# Shaping an antibody against mRpL10, swap by swap

The target is large ribosomal subunit protein uL10m (mRpL10) from Drosophila melanogaster.

Target sequence: RGKINIQRPKAPHYERARVVAVTQPKYPELPKAKSCFKTRAERTQQQQENPYNEIIAREVRNWLDHSRLVAFFHLSSITADDIFRVRVQLHKQNLHLKSYGSKIIEQAVKNTRYEAIVPLFHSNHCIVFSPDPEKTAALLRIVRRVPQMVLLGGIVEETMLSRNQLVAYAQMPGLHAVQAQLVQTLSQAPGHLIQQLQAHQNSFVQVLDVHAKNQMNEETPKST

Starting antibody Fv, with heavy (HC) and light (LC) chains each numbered sequentially: VH: QVELVQSGAEVKKPGESLKISCKGSGYSFTDYWIGWVRQAPGKGLEWMGQIYPGDSDTRYSPSFQGQVTISADKSISTAYLQWSSLKASDTAMYYCATSFLYWGEFDYWGQGTLVTVSS VL: DIALTQPASVSGSPGQSITISCTGTSSDVGGYNYVSWYQQHPGKAPKLMIYDVSNRPSGVSNRFSGSKSGNTASLTISGLQAEDEADYYCSSYTSYSDPYVFGGGTKLTVL

Predicted complex (target, then binder):
Amino acid sequence: RGKINIQRPKAPHYERARVVAVTQPKYPELPKAKSCFKTRAERTQQQQENPYNEIIAREVRNWLDHSRLVAFFHLSSITADDIFRVRVQLHKQNLHLKSYGSKIIEQAVKNTRYEAIVPLFHSNHCIVFSPDPEKTAALLRIVRRVPQMVLLGGIVEETMLSRNQLVAYAQMPGLHAVQAQLVQTLSQAPGHLIQQLQAHQNSFVQVLDVHAKNQMNEETPKST
Amino acid sequence: QVELVQSGAEVKKPGESLKISCKGSGYSFTDYWIGWVRQAPGKGLEWMGQIYPGDSDTRYSPSFQGQVTISADKSISTAYLQWSSLKASDTAMYYCATSFLYWGEFDYWGQGTLVTVSS
Amino acid sequence: DIALTQPASVSGSPGQSITISCTGTSSDVGGYNYVSWYQQHPGKAPKLMIYDVSNRPSGVSNRFSGSKSGNTASLTISGLQAEDEADYYCSSYTSYSDPYVFGGGTKLTVL
Repeated sequence: RGKINIQRPKAPHYERARVVAVTQPKYPELPKAKSCFKTRAERTQQQQENPYNEIIAREVRNWLDHSRLVAFFHLSSITADDIFRVRVQLHKQNLHLKSYGSKIIEQAVKNTRYEAIVPLFHSNHCIVFSPDPEKTAALLRIVRRVPQMVLLGGIVEETMLSRNQLVAYAQMPGLHAVQAQLVQTLSQAPGHLIQQLQAHQNSFVQVLDVHAKNQMNEETPKST
Repeated sequence: QVELVQSGAEVKKPGESLKISCKGSGYSFTDYWIGWVRQAPGKGLEWMGQIYPGDSDTRYSPSFQGQVTISADKSISTAYLQWSSLKASDTAMYYCATSFLYWGEFDYWGQGTLVTVSS
Repeated sequence: DIALTQPASVSGSPGQSITISCTGTSSDVGGYNYVSWYQQHPGKAPKLMIYDVSNRPSGVSNRFSGSKSGNTASLTISGLQAEDEADYYCSSYTSYSDPYVFGGGTKLTVL
């Protein structure tokens, strides 16, 4: 397993190379071994089929398969602190903000009906996934204060929607308003019951996972 | 219908503890921030802080950090504002409020709880 | 309430338009579109009238409008009515930070 480069890799190296060039007397060549090794190593690792790319592509496929709401955004320049706070706010509504490289998206949707989304990822972008299409209105309300996230379109219940269609979907008072009202009415009387049922489900899954793992002490990790 | 019902008025002496409540109904209590706003007699509104009951994420105004405790019991859809030792300057009306706009714009308010602290 | 400045009082006659100002800084009112306005009648809880500078919540009369210029936000009430007599507070939220600030409030008197 090679070095993992999760950040823009060359800023410190570039800045240092500039300083060295100014202070070196005659031929301001960077030490060829240092510069070449770093650049060559990074290129080689990126050009090899990195096993992480397939793992990440499977993650994207899992999100697409298990999300009844998927929204695509163009992402302008935004600070890491600001995007983190947006991610936290979205996560509270079961909206999962993710970013993936365009090649990983292309790999994830290859041979699926979602291949048409690939052009959306030619620019800087992010994706919001959720199992609950009722959260479309919440998503749009939260991002209204985030001008750096520009809605491109989405997928609702396996149907691709344009930006305008998704906005219209979020504003529909019909079925979604009735479903939300019904959920709110049920939650009013036994709100903690709904939480207990969800916690029970999670706890039950965790118990089964631990139990299976304990009985398979030396086997490959169980699928979850 | 969305409703925030606060506990009744309190008359206390300096140094006593107090916990007032705000019960939410008609909506999913755990999905929205609920905040506390103070209004001293004849004075303006002051944001004290807020809590997200779903995960207990709690935020305080710098002016009230360490002065009060904000908490919630999601099993009974109730948020709390709590003092360990009241001061006469804590005499005020206290409102709870929630935001369906997700960023602290308070569009639903409780009726208020008047707290009087005097000797 | 120290960051947002409102006039202490404003008055107008029925049918007039009046404007209440809320002056902040380039770090809040001037830099962001997160200004809200609240109406409070005596003995009652505040009511949200305007959010995001100019948006009205459902159920708020279109006589209420909001705007911003530079570091000053404005609430305008047209067709003034006796029921509009109340205290009005602006508020601002800086970027994505948690501090939420109210102005000092403006008492509107309908003559």

Every structure and outcome here is a computer prediction, and none comes from a binding experiment.

## The CDR3 loops

Problem: What does HC F100L/E105D, in CDR-H3, do to the starting design?

Solution: It is predicted to destabilize the complex severely. Originally, the HC F100 backbone hydrogen-bonds to target R141, while HC E105 forms salt bridges with target R144 and R145. The variant cannot be placed reliably, so neither swap can be singled out.

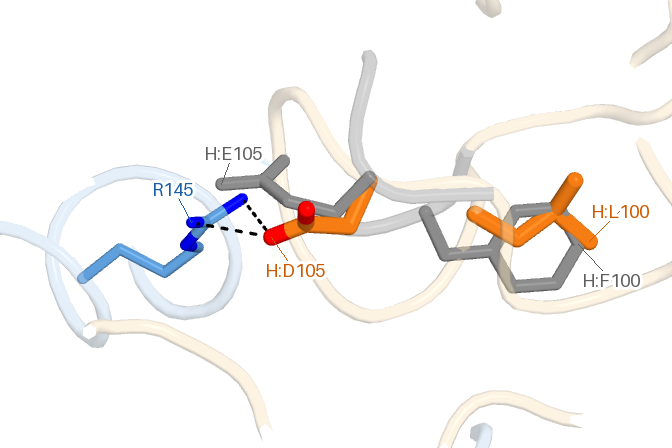
HC F100L/E105D near target R145, with the old binder overlaid on the new pose, old side chains gray, new ones orange and target residues blue. The close-ups each come from a single predicted structure, whose polar contacts are dashed; the text goes by what most predictions agree on, which may be fewer bonds.

Problem: How does LC Y96K, in CDR-L3, fare?

Solution: It ranks far lower. The tyrosine lies against target D82, R85, V86 and V146 and hydrogen-bonds to the R145 backbone. With lysine, no dependable pose emerges. Plausibly, a flexible positive side chain is a poor substitute for a ring beside arginines.

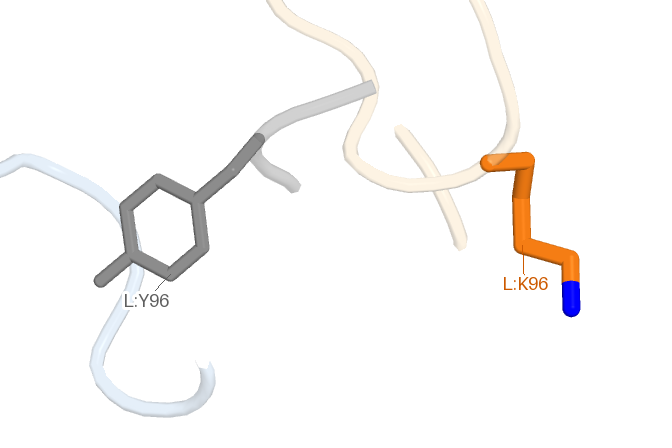
LC Y96K, with the old binder overlaid on the new pose.

Problem: What about HC T98R/E105D, both in CDR-H3?

Solution: This is a large predicted gain and becomes the current lead. The antibody adopts a different pose, where the shorter HC D105 pairs with target R145 but no longer R144. Neither threonine nor arginine at HC 98 contacts the target consistently, so any contribution is probably indirect. E105D evidently need not be damaging, though neither swap is isolated here.

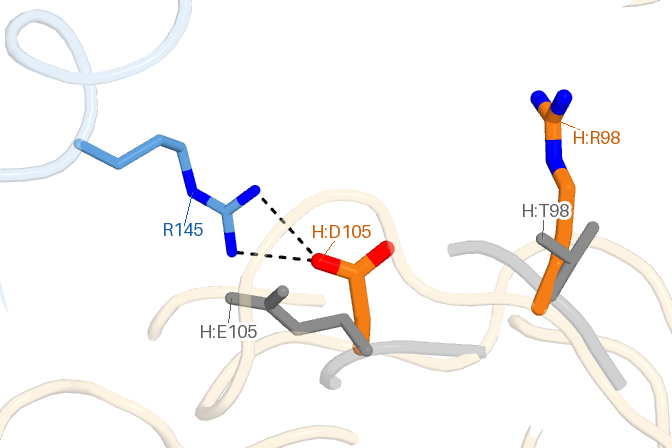
HC T98R/E105D and target R145, with the old binder overlaid on the new pose.

Problem: Does removing a CDR-L3 hydroxyl with LC Y100F matter?

Solution: It is predicted to impair binding sharply. Neither ring has a lasting target contact, but other contacts shift. HC Y32, W33 and W103 lose contacts with target R141, Q89 and V86, respectively, while HC D31 and Y52 gain others. The hydroxyl may help support the loop arrangement in this particular design.

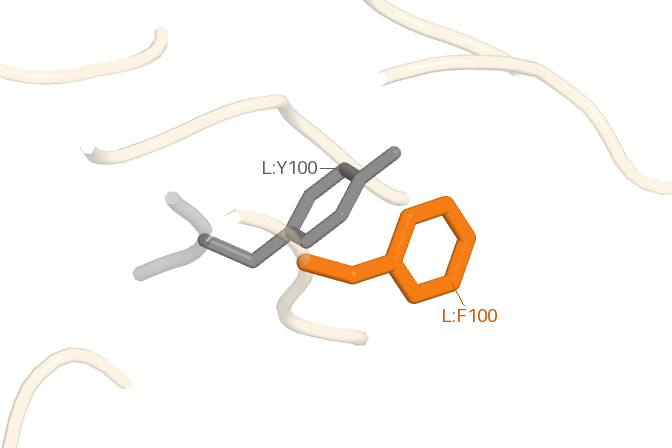
The LC Y100F swap in close-up.

## Around target F84, R85 and K92

Problem: What follows from HC Y52L in CDR-H2 plus LC Y32K in CDR-L1?

Solution: A large predicted loss. In the current lead, HC Y52 rests against target K92 and hydrogen-bonds to Q93, while LC Y32 leans on and hydrogen-bonds to target D82. Lysine could in principle pair with that aspartate, but without the two rings the pose is too uncertain to interpret.

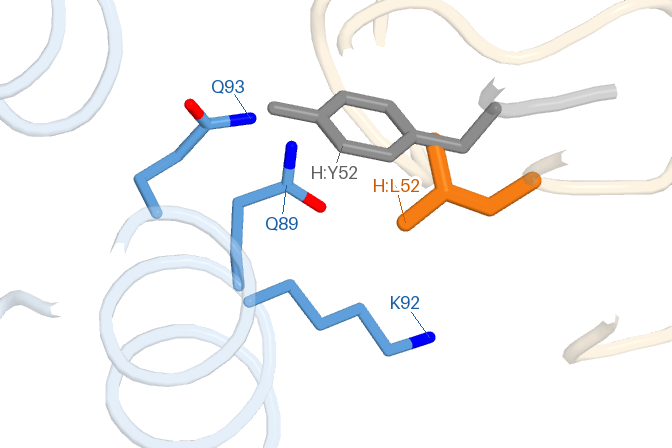
HC Y52L with target Q89, K92 and Q93.

Problem: How does a larger ring, LC Y96W, compare?

Solution: It is predicted to be tolerated, and the current lead stays. In this pose the tyrosine meets target F84 and R85, and tryptophan extends that contact to V88. Elsewhere, target E219 gains contacts with LC Y51 but comes close to the like-charged LC D52, possibly offsetting any benefit.

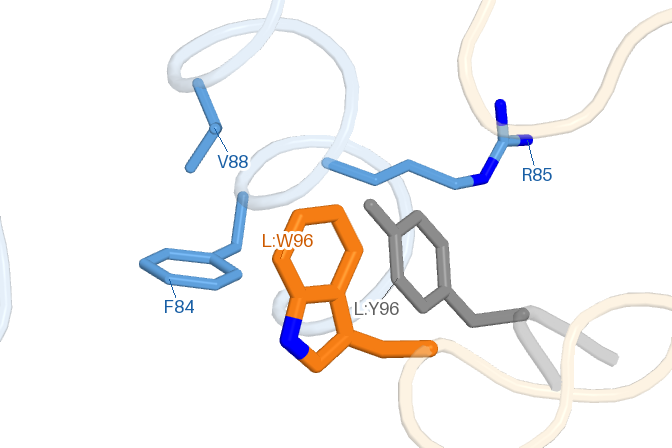
LC Y96W with target F84, R85 and V88.

Problem: What if LC Y96W comes with the reversal HC D105E?

Solution: The pair ranks about level and is not kept. The pose shifts, yet tryptophan again reaches target V88, and glutamate preserves the salt bridge to target R145. Charge seems to matter more than length at HC 105.

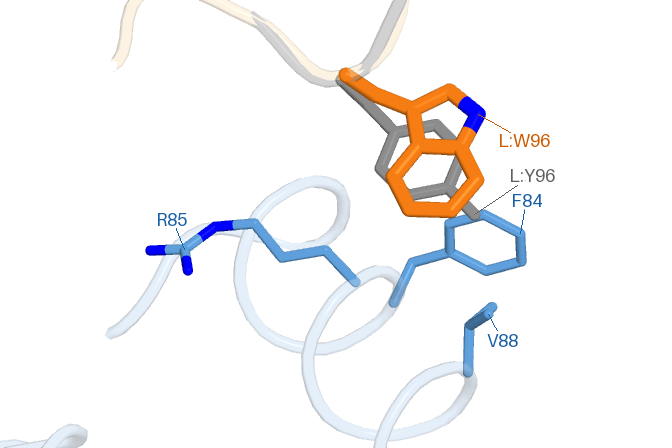
LC Y96W with target F84, R85 and V88, the old binder overlaid on the new pose.

Problem: And LC S36H/Y96W together with HC S56A in CDR-H2?

Solution: This ranks slightly higher, and all three swaps enter the current lead. LC W96 covers target F84, R85 and V88, a largely hydrophobic patch suited to a broad ring. In CDR-L1, LC H36 grazes target R145, which serine did not engage, while HC 56 stays uninvolved. Y96W alone was neutral, so the credit goes to the combination.

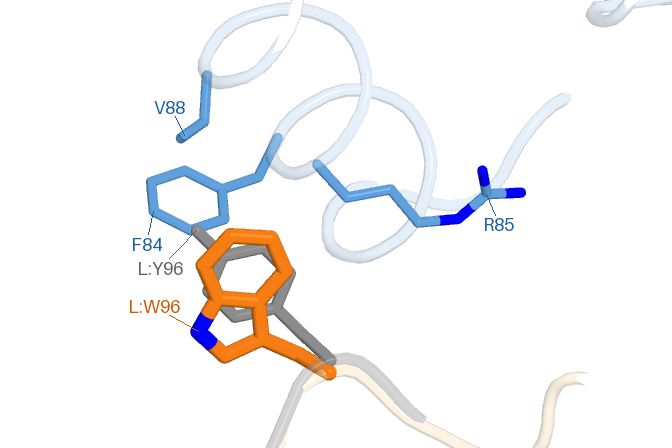
LC Y96W beside target F84, R85 and V88, with the old binder superimposed on the new pose.

## CDR-L1 and target D82

Problem: What happens with LC G31K/Y100F and the reversal HC A56S?

Solution: The ranking hardly moves, so none is retained. LC K31 forms a salt bridge with target D82 that glycine could not offer, while the other two sites remain out of steady contact. New packing appears elsewhere, including HC W103 against target V146. Y100F was predicted to be damaging earlier, so its cost appears either offset or dependent on context.

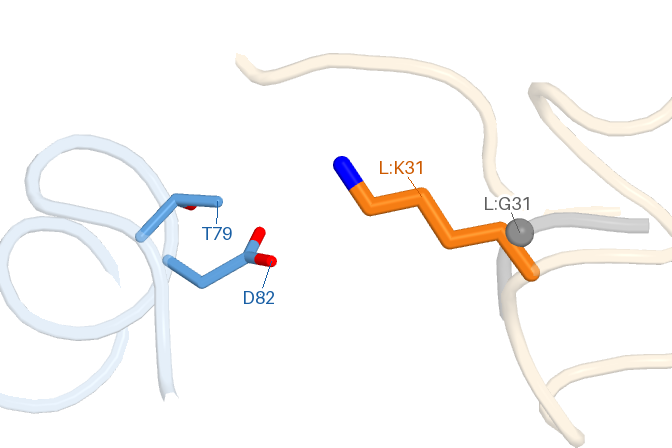
LC G31K with target T79 and D82.

Problem: How does HC D31H in CDR-H1 combine with LC Y32R/N33Q?

Solution: The set is predicted to be highly damaging. LC R32 trades tyrosine's packing and hydrogen bond with target D82 for a salt bridge, but also sits near target R85, where repulsion is plausible. HC H31 exchanges a faint contact with target Q93 for a hydrogen bond to S223, and LC Q33 newly brushes target P147. Despite extra CDR-H3 packing, HC Y52 loses its bond to target Q93 and HC D57 its packing against target K92. Any of the swaps could contribute.

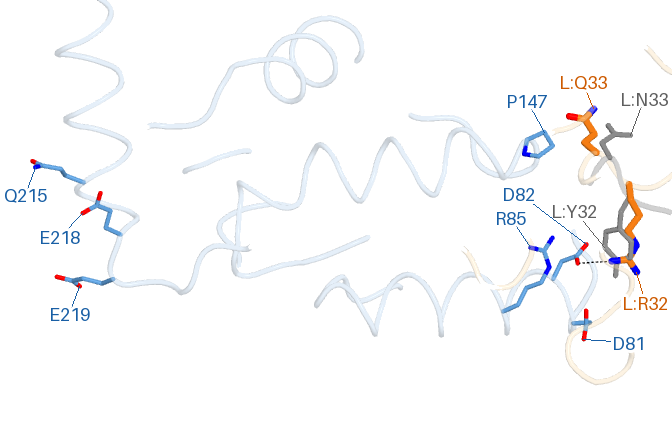
LC Y32R/N33Q with target residues including D82, R85 and P147.

Problem: What is the effect of LC V29I, in CDR-L1?

Solution: It is predicted to be neutral and is not adopted. Neither valine nor the slightly larger isoleucine engages the target consistently.

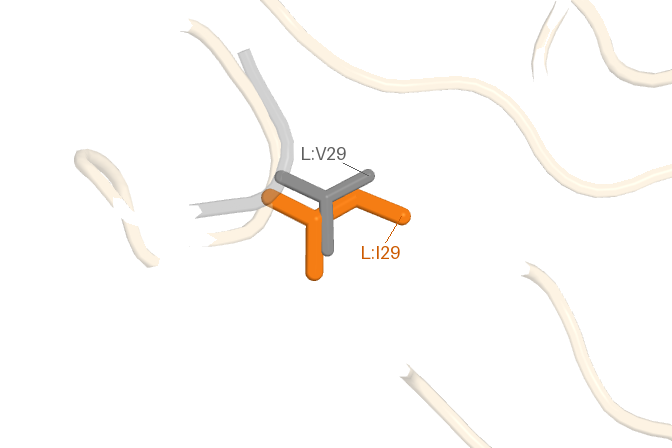
The LC V29I swap in close-up.

Problem: What does LC G31K do alone?

Solution: It ranks alongside the current lead, which stays. This time the lysine only skims target T79 and D82, and LC Y51 loses its packing against target R145. The earlier salt bridge therefore looks undependable.

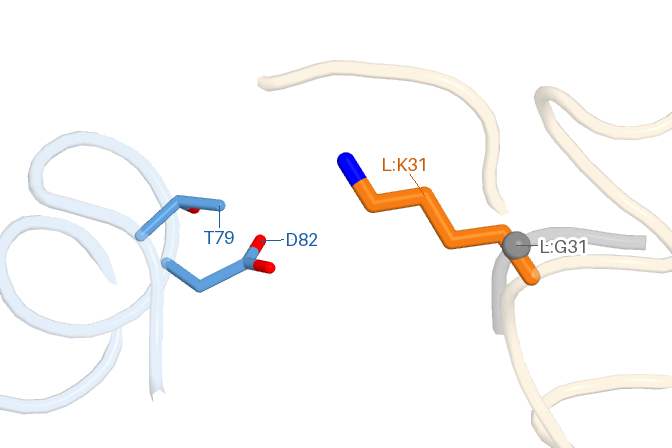
LC G31K beside target T79 and D82.

## CDR-H2 and the contacts around target R145

Problem: What comes of HC Q50I/D105E, in CDR-H2 and CDR-H3, with LC V29I?

Solution: The trio is predicted to improve binding slightly and becomes the current lead. HC E105 keeps the salt bridge to target R145, while HC 50 and LC 29 lack persistent target contacts before and after. HC W103, however, gains packing against target I142 and V146 and a hydrogen bond to the R145 backbone. Together, the swaps may help seat that tryptophan.

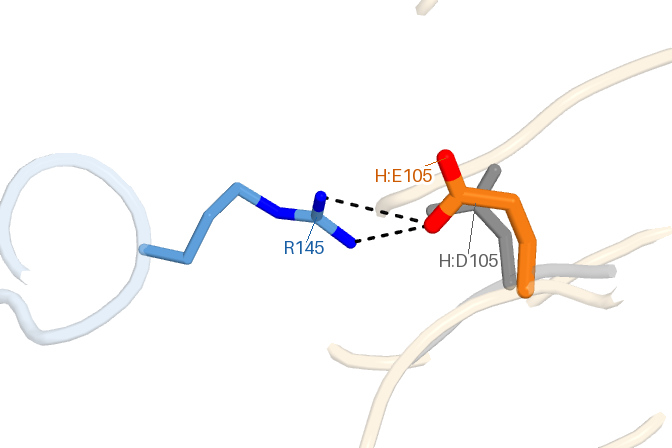
HC D105E with target R145.

Problem: How do HC Y52W and the CDR-L1 swap LC Y34W fare together?

Solution: They are predicted to destabilize the complex and are dropped. HC W52 lies against target K92 and Q93 but lacks tyrosine's hydrogen bond to Q93. LC W34 still rests on target R85, but loses the hydrogen bond to it and both contacts with R145. HC W103 also gives up its recent gains, although HC D31 picks up contacts with target Q93 and K135. The tyrosine hydroxyls may be worth more here than added bulk.

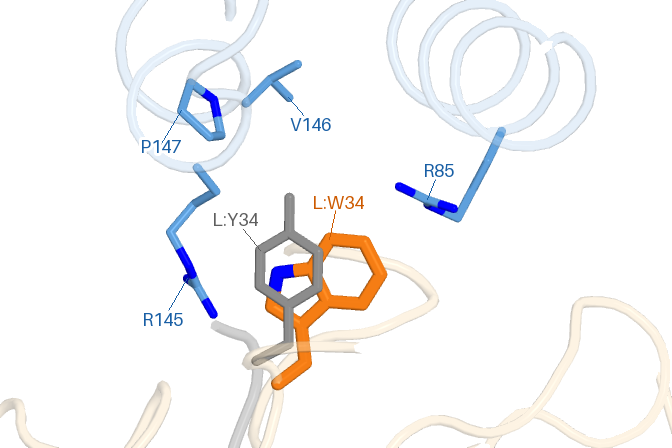
LC Y34W with target R85, R145, V146 and P147.

## The whole interface

The best design carries HC Q50I/S56A/T98R and LC V29I/S36H/Y96W. It ranks far above the start, and its interface is predicted with confidence.

Its sequence: VH: QVELVQSGAEVKKPGESLKISCKGSGYSFTDYWIGWVRQAPGKGLEWMGIIYPGDADTRYSPSFQGQVTISADKSISTAYLQWSSLKASDTAMYYCARSFLYWGEFDYWGQGTLVTVSS VL: DIALTQPASVSGSPGQSITISCTGTSSDIGGYNYVHWYQQHPGKAPKLMIYDVSNRPSGVSNRFSGSKSGNTASLTISGLQAEDEADYYCSSYTSWSDPYVFGGGTKLTVL

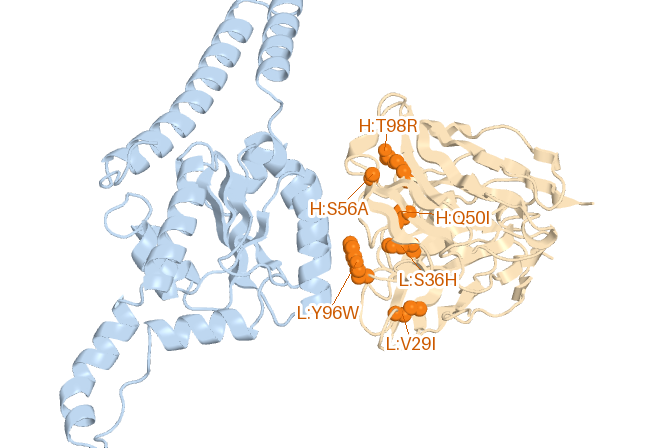
The final complex, with the target pale blue, the binder pale orange and side chains that differ from the start as orange spheres.

The predictions favor large nonpolar side chains at the center. HC F100, L101 and W103 gather around target Q89 and I142, and a tyrosine or tryptophan at LC 96 covers target F84 and R85. Tyrosines at HC 52, LC 32 and LC 34 combine packing with hydrogen bonds to target Q93, D82 and R85, respectively.

Acidic residues meet the target's positive charges: HC D55 and D57 pair with target K92, while LC D52 and either acid at HC 105 pair with target R145. HC R98 is worth retaining because it accompanies the largest predicted gain, though its contacts do not explain why.

The predictions argue against lysine at LC 96. Less certainly, since those swaps come in groups, they also disfavor a positive charge at LC 32 and replacing HC Y52, HC F100 or LC Y34. Even residues without steady target contacts, such as LC Y100, need checking in each new design.